Side-chain swaps in a nanobody against the ATP synthase epsilon chain

Target, the ATP synthase epsilon chain from Chloroflexota: MPVQFEIVTQERLVYSEKVDMVVVDGLDGRLGILPNHSQLLTGLKVSELLVRRGKIEEVFAVSGGVLDVRPDRILVLADTAEHSDEIDLKRADEARKRAEKFLETQWRAAASTAESQLDMMSALRRANVRLRVGRQRRGTLGAMTFEETS

Starting nanobody, numbered sequentially: QVQLVESGGGLVQAGGSLRLSCAASGFTSLILSRGWYRQAPGKEREFVAAILVSEPVTYYADSVKGRFTISRDNAKNTVYLQMNSLKPEDTAVYYCAVPARVSYSSRETKFYWGQGTQVTVSS

Folding the sequences together gives this model.
């Protein structure tokens, strides 16, 4: 039996379907959530989120947020969420380059601060996730390791 | 206390190789990146290479690109600089550097420096 799954941001309902499985990175590791999963509430890392619905696999880039799991529904409340088809690969690559250039400039000038490094490392991670997700139309998504909890 | 200890310097003929190591200890704040600087006699200290801890990103000074390779062993809290095709112009004291907060509540970051290791490249 499929389970209702929704991805929501402050701006919109990104996804709402009955699904067979959701795979996502929680704070303590990558999770595979199946229907009738016991209650679970966890924060999310910036990561790829995989949805399986029959023979269809869909991938999202999600940043920040919370995963709320119940036996009859799965909810992701995310700061940002983008389907692979929505990702502007040029903008994501430009964001990666800007973050890398900023970090390089800080090193060349011996001018780094801990806060600026944290901010730019976060931006770099988000850009890398968006690039991987936007390009996954050529890759394989089915060979993932995940923990099943019911 | 914070301590950075460089090793691996020495005398080598032009075209030779050396591998520098820098072991870090006593850091209580998060270390996001590590790097190397060098200072030749009578010159300002200059950037050589840096590496990020969690992303596979490295940076190099133009003068060493293609000849030097920075790497890390996070389990040993150690950064390495492999120096190949050494030139007399590479002669300098090489310093390990780590940016870290001055204190828990401070927004100020300082580079912590090692004592340096001498590299001398003869003609």
């Amino acid at each position: 039996m499929p389970v209702q799954f929704e991805i929501v941001t402050q701006e919109r309902l990104v996804y709402s379907e009955k699904v067979d499985m959701v795979v996502v990175d929680g704070l303590d590791g990558r999770l595979g959530i199946l229907p009738n999963h016991s209650q679970l509430l966890t924060g999310l890392k910036v990561s790829e989120l995989l949805v399986r619905r029959g023979k269809i696999e869909e991938v999202f880039a999600v940043s920040g947020g919370v995963l709320d799991v119940r036996p009859d529904r799965i909810l992701v409340l995310a700061d940002t969420a983008e389907h692979s088809d929505e990702i502007d690969l040029k903008r994501a690559d430009e964001a990666r380059k800007r973050a890398e250039k900023f970090l390089e400039t800080q090193w060349r000038a011996a001018a780094s601060t801990a806060e600026s490094q944290l901010d730019m490392m976060s931006a770099l991670r988000r850009a890398n996730v968006r690039l991987r997700v936007g390009r996954q139309r050529r890759g394989t998504l089915g060979a993932m390791t995940f923990e099943e909890t019911s | 206390q914070v301590q950075l200890v460089e090793s691996g310097g020495g005398l080598v003929q032009a075209g030779g190789s050396l591998r520098l190591s820098c072991a870090a200890s006593g850091f209580t704040s998060l270390i996001l990146s590590r790097g190397w600087y060098r200072q030749a006699p009578g010159k300002e200290r200059e950037f050589v290479a840096a590496i990020l801890v969690s992303e596979p990103v490295t940076y190099y000074a133009d003068s060493v690109k293609g000849r030097f390779t920075i790497s890390r062993d996070n389990a040993k809290n150690t950064v390495y600089l492999q120096m190949n095709s050494l030139k007399p112009e590479d002669t300098a004291v090489y310093y390990c550097a780590v940016p870290a907060r001055v204190s828990y509540s401070s927004r100020e970051t300082k580079f912590y420096w090692g004592q340096g290791t001498q590299v001398t490249v003869s003609s």

All structures and binding effects described here are predicted by computation, and none has been measured.

1. The binder's Tyr59 lies against target Glu100, Leu103 and Glu104 and hydrogen-bonds to the Glu100 backbone, while its Thr109 bonds to the backbone of target Ala114. What does Y59F/T109V do? Result: A predicted gain makes this candidate the incumbent, the design that further swaps build on. Both hydrogen bonds go, but Phe59 adds target Trp107 to its neighbours. Val109 only grazes the target, while binder Arg101 and Arg107 reach target Leu118. Nonpolar contact may outweigh the lost bonds, though neither swap can be credited alone.

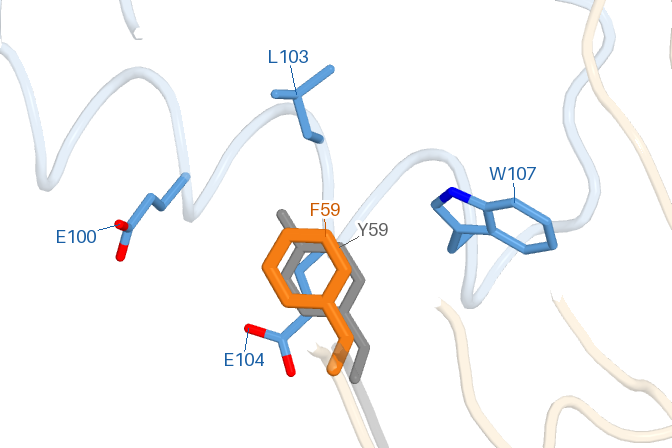
Y59F, with the old side chain gray, the new one orange, and target Glu100, Leu103, Glu104 and Trp107 blue. The close-ups each come from a single predicted structure, whose polar contacts are dashed; the description keeps to bonds found in a majority of the models.

2. Binder Leu32 touches target Leu118, and binder Phe111 touches target Trp107 and Ala111. How does L32F/F111L fare? Result: The pair is expected to enhance affinity and is carried forward. Phe32 spans target Gln117, Leu118 and Met121, while Leu111 has no consistent contact and binder Ser33 loses its hold on Trp107. The broader ring at 32 probably covers this largely nonpolar helix face better.

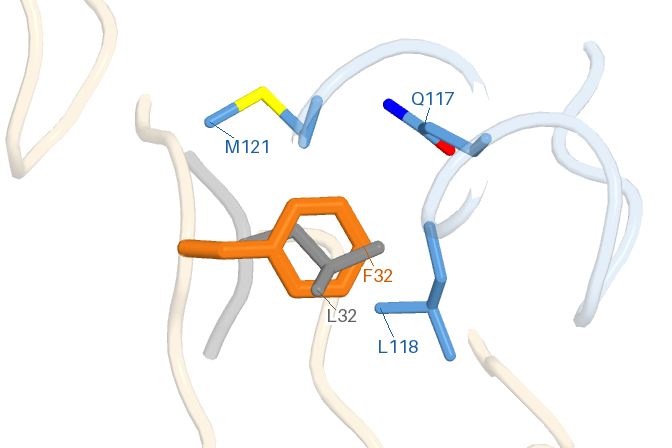
L32F with target Gln117, Leu118 and Met121.

3. Binder Phe32 covers target Gln117, Leu118 and Met121, and binder Phe59 meets target Glu100, Leu103, Glu104 and Trp107. What follows from F32L/F59E? Result: The predicted loss is large, and no reliable binding arrangement emerges. Leucine at 32 was tolerated earlier, so suspicion falls on Glu59, which would bring negative charge beside two target glutamates.

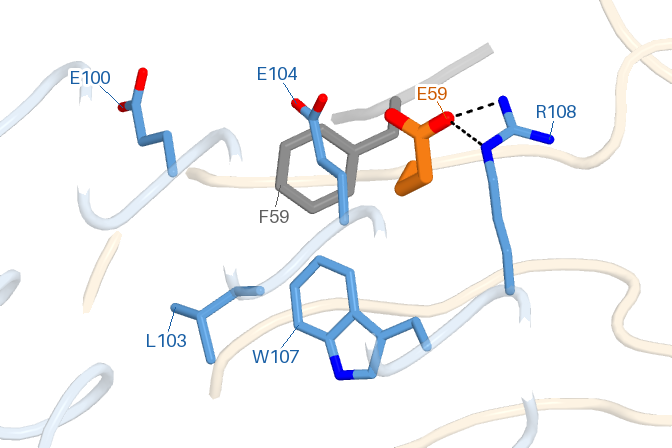
F59E with target Glu100, Leu103, Glu104, Trp107 and Arg108.

4. In the binder's CDR2 loop, Ala50 touches target Trp107 and Val57 touches target Glu100. What is the effect of A50W/V57H? Result: This candidate is expected to reduce affinity sharply. It cannot be placed on the target with confidence, so there are no contacts to interpret. A tryptophan at 50 may crowd Trp107, although His57 could also contribute.

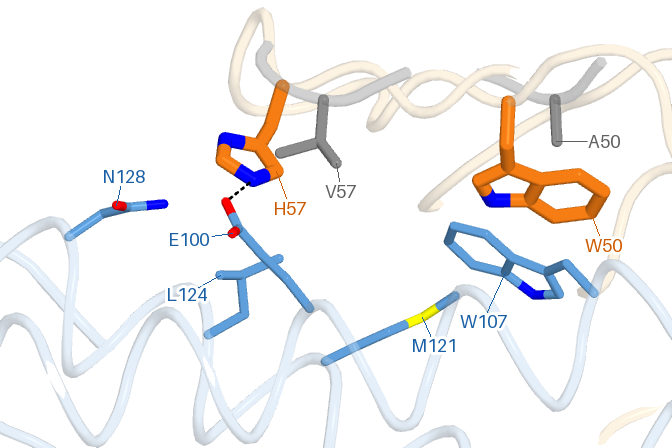
A50W/V57H with target Glu100, Trp107, Met121, Leu124 and Asn128.

5. Binder Phe32 rests on target Gln117, Leu118 and Met121, and binder Ala50 on target Trp107. How does F32N/A50G compare with the incumbent? Result: It gives a large predicted loss, with no dependable model of the complex. Both swaps remove nonpolar surface, plausibly weakening two parts of the interface at once.

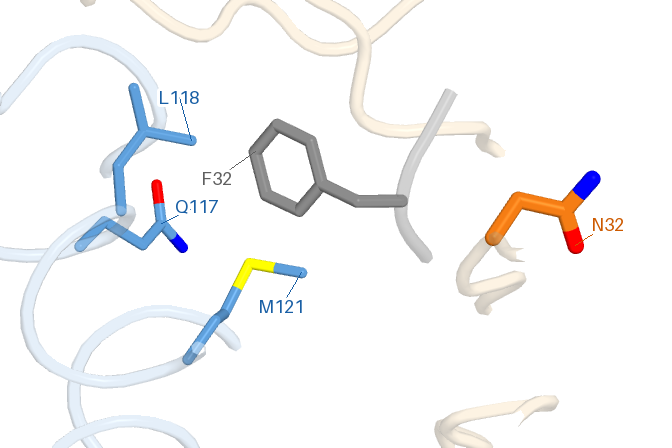
F32N with target Gln117, Leu118 and Met121.

6. Binder Ala50 contacts target Trp107, while binder Glu55 lies along target Leu124 and Arg125 and hydrogen-bonds to Asn128. What about A50I/E55L? Result: A predicted loss leaves the incumbent in place. Ile50 and Leu55 keep the packing partners, but the Asn128 bond disappears and binder Phe59 leaves target Leu103. New contacts, including a bond from binder Ser54 to Arg125, apparently fail to compensate.

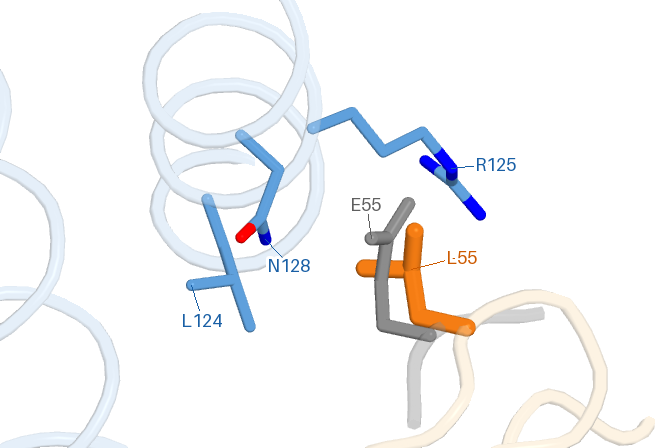
E55L with target Leu124, Arg125 and Asn128.

7. In CDR1, binder Phe32 meets target Gln117, Leu118 and Met121, and binder Gly35 scarcely reaches target Trp107. What does F32W/G35L bring? Result: The swaps are expected to reduce affinity greatly. Trp32 keeps the same partners and Leu35 presses on Trp107, but binder Glu55, Phe59 and Pro99 lose target Leu124, Leu103 and Trp107, respectively. Although other contacts form, the added bulk may shift the fit.

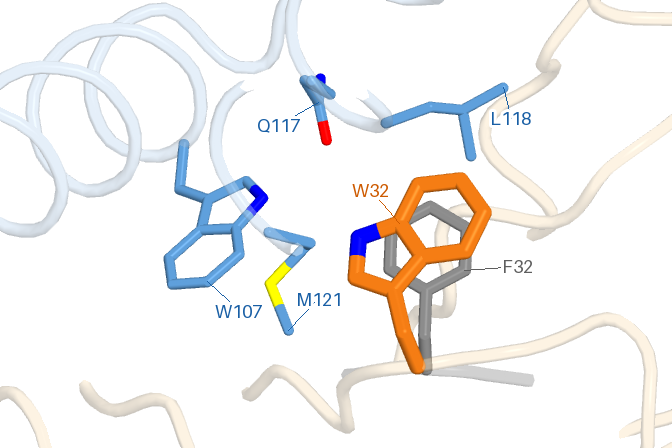
F32W with target Trp107, Gln117, Leu118 and Met121.

8. Binder Ser33 only brushes target Trp107, and its neighbour Phe32 covers target Gln117, Leu118 and Met121. What happens with F32S/S33Y? Result: A large loss is predicted, and the binder's placement becomes uncertain. Serine probably leaves the nonpolar patch uncovered, and a ring at 33 may crowd Trp107 instead of replacing the lost one.

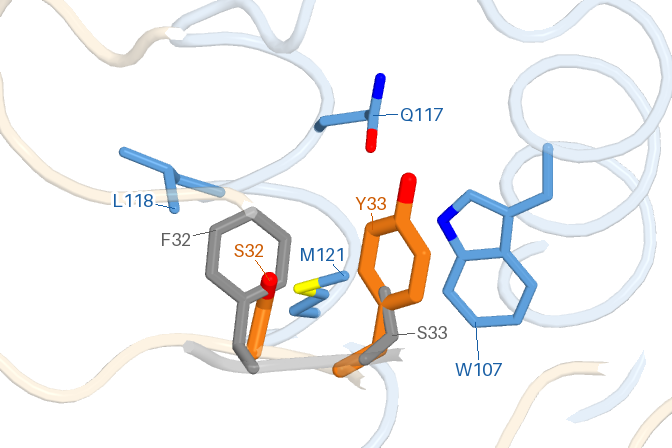
F32S/S33Y with target Trp107, Gln117, Leu118 and Met121.

9. Binder Arg107 lies against target Glu115 and Leu118 and forms a salt bridge with Asp119, while binder Ser33 grazes target Trp107. How does S33V/R107H do? Result: Affinity is expected to fall steeply. Val33 contacts target Trp107 and Met121, but His107 retains only Glu115, and binder Leu52 loses Met121. A shorter, mostly neutral histidine likely suits this acidic patch poorly, though Val33 may share the blame.

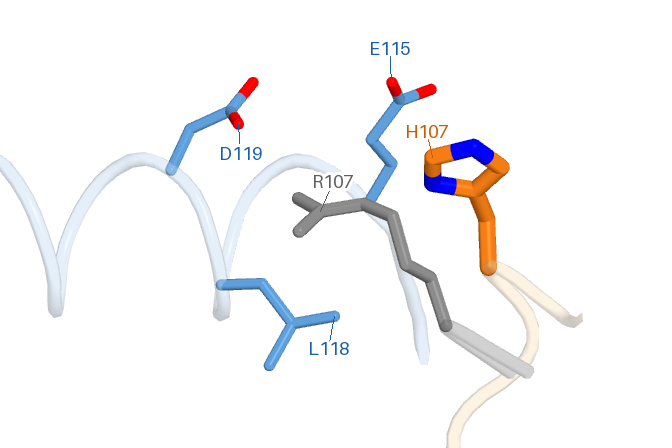
R107H with target Glu115, Leu118 and Asp119.

10. Binder Val57 touches target Glu100, and Pro99 in the binder's CDR3 touches target Trp107. Where does V57A/P99N lead? Result: It yields a predicted gain and becomes the incumbent. Ala57 still meets Glu100, while Asn99 only skims target Trp107 and Gln117. Binder Ser33 regains its packing and hydrogen bond with Trp107 as Phe59 leaves that ring, and binder Leu52 reaches target Leu103. The benefit may come indirectly, from neighbours settling differently.

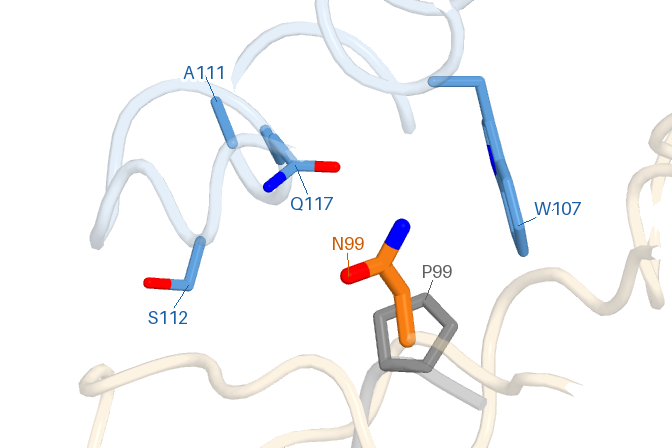
P99N with target Trp107, Ala111, Ser112 and Gln117.

11. In the incumbent, Val109 now sits on target Ala114 and Leu118, and Leu111 on target Trp107 and Ala110. What does V109T/L111Y change? Result: The candidate shows a large predicted loss. Thr109 hydrogen-bonds to target Ser112 and Tyr111 to the backbone of target Gln106. However, binder Arg101 and Arg107 leave Leu118, and the salt bridge to target Asp119 breaks. The new bonds seem a poor trade for those contacts.

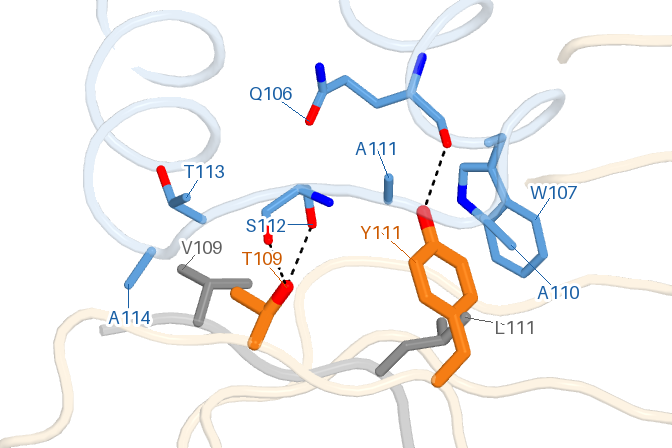
V109T/L111Y with target Gln106, Trp107, Ala110, Ser112 and Ala114.

12. Binder Ser33 touches and hydrogen-bonds to target Trp107, and binder Val109 meets target Ala114 and Leu118. What comes of S33P/V109F? Result: It is expected to reduce affinity substantially. Pro33 touches Trp107 without the bond, Phe109 keeps only Leu118, and binder Phe32 loses target Gln117, Leu118 and Met121. Proline may reshape CDR1, or the new ring may displace Phe32.

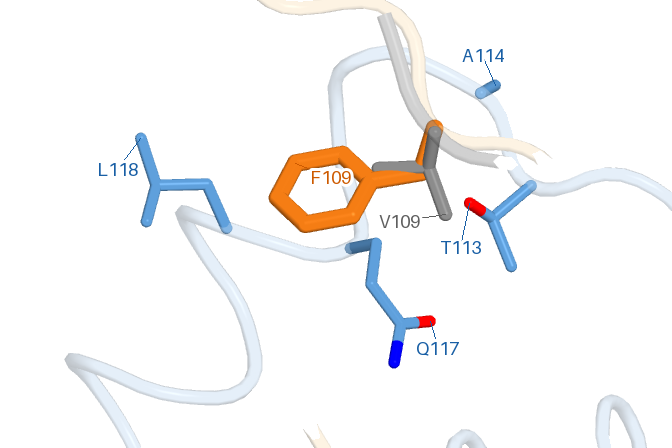
V109F with target Thr113, Ala114, Gln117 and Leu118.

13. Binder Val109 contacts target Ala114 and Leu118, and binder Leu111 contacts target Trp107 and Ala110. How does V109G/L111F compare? Result: The outcome is a predicted loss. Phe111 adds target Ala111 and Ser112, and binder Asn99 gains hydrogen bonds, but Gly109 makes only glancing contact and binder Arg101 and Arg107 leave Leu118. Valine may help organize CDR3 around that leucine.

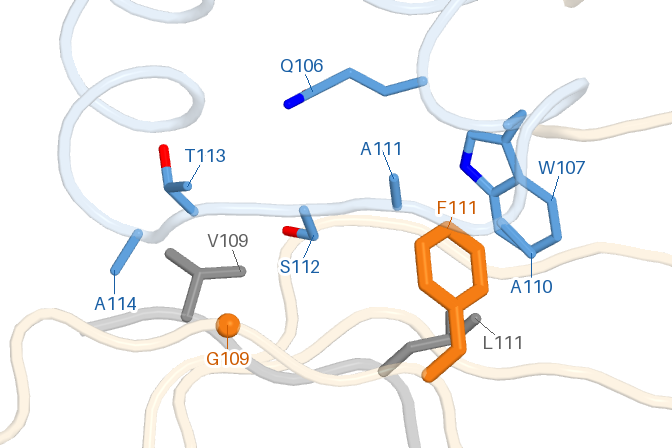
V109G/L111F with target Trp107, Ala110, Ala111, Ser112 and Ala114.

14. Binder Phe32 lies over target Gln117, Leu118 and Met121, and binder Ser33 bonds to target Trp107. What is the effect of F32W/S33W? Result: A heavy loss is predicted, with no trustworthy bound structure. Adjacent tryptophans are probably too bulky here, though no contacts are available to confirm it.

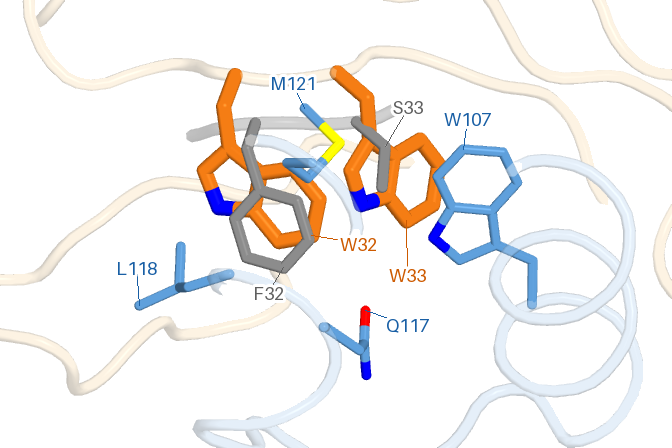
F32W/S33W with target Trp107, Gln117, Leu118 and Met121.

15. With binder Phe32 on the patch around target Leu118 and binder Ser33 bonded to target Trp107, what does F32K/S33H do? Result: The pair is expected to reduce affinity strongly. His33 hydrogen-bonds to target Trp107 and Gln117, and binder Asp62 gains a salt bridge with target Arg108. Lys32 keeps target Leu118 and Met121, but binder Leu52 loses target Leu103 and Met121. Charge on a nonpolar patch and extra bulk at 33 may cost more than the new bonds return.

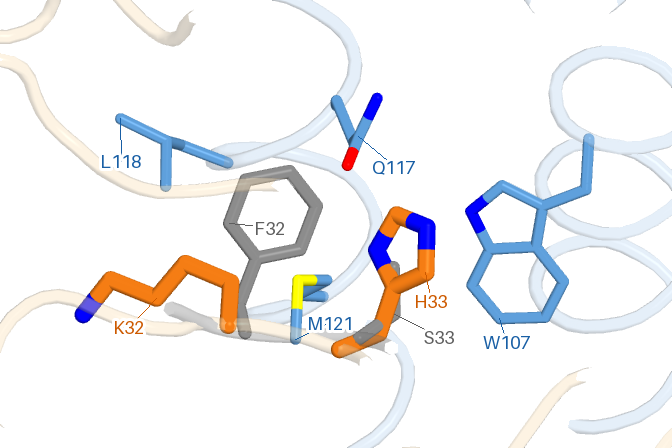
F32K/S33H with target Trp107, Gln117, Leu118 and Met121.

The best design is candidate 10, which carries L32F/V57A/Y59F/P99N/T109V/F111L. It shows a large predicted gain over the start, and its interface is modelled with confidence.

Final nanobody: QVQLVESGGGLVQAGGSLRLSCAASGFTSLIFSRGWYRQAPGKEREFVAAILVSEPATFYADSVKGRFTISRDNAKNTVYLQMNSLKPEDTAVYYCAVNARVSYSSREVKLYWGQGTQVTVSS

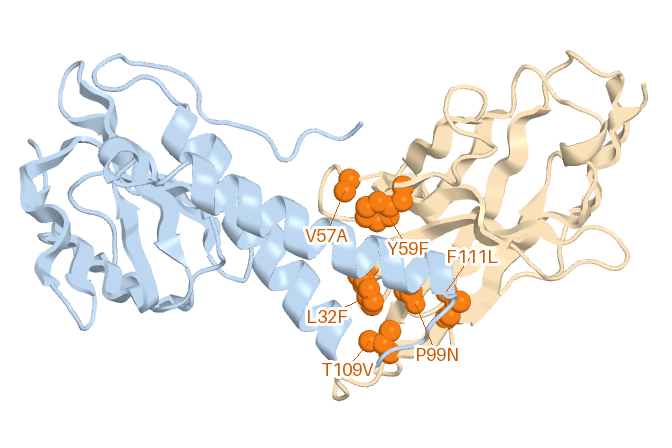
The final complex, with the target pale blue, the binder pale orange and side chains that differ from the start as orange spheres.

The predictions favor a binder that surrounds target Trp107, here with Ser33, Tyr37, Phe47, Ala50, Ala97 and Leu111. Serine at 33 and alanine at 50 appear to be the sizes that fit, since every candidate replacing either gives a predicted loss. Around target Leu118, the preferred binder residues are a phenyl ring at 32, a compact nonpolar valine at 109, and Arg101 and Arg107, the latter also pairing with target Glu115 and Asp119. In CDR2, the predictions favor an uncharged ring at 59 against target Glu100, Leu103 and Glu104, and a hydrogen-bonding Glu55 beside target Asn128.

They disfavor extra bulk at binder positions 33, 35 and 50, polar residues or tryptophan at 32, negative charge at 59, and new hydrogen bonds gained at the expense of packing around target Leu118. Because the swaps all come in pairs, each single-position preference remains an inference.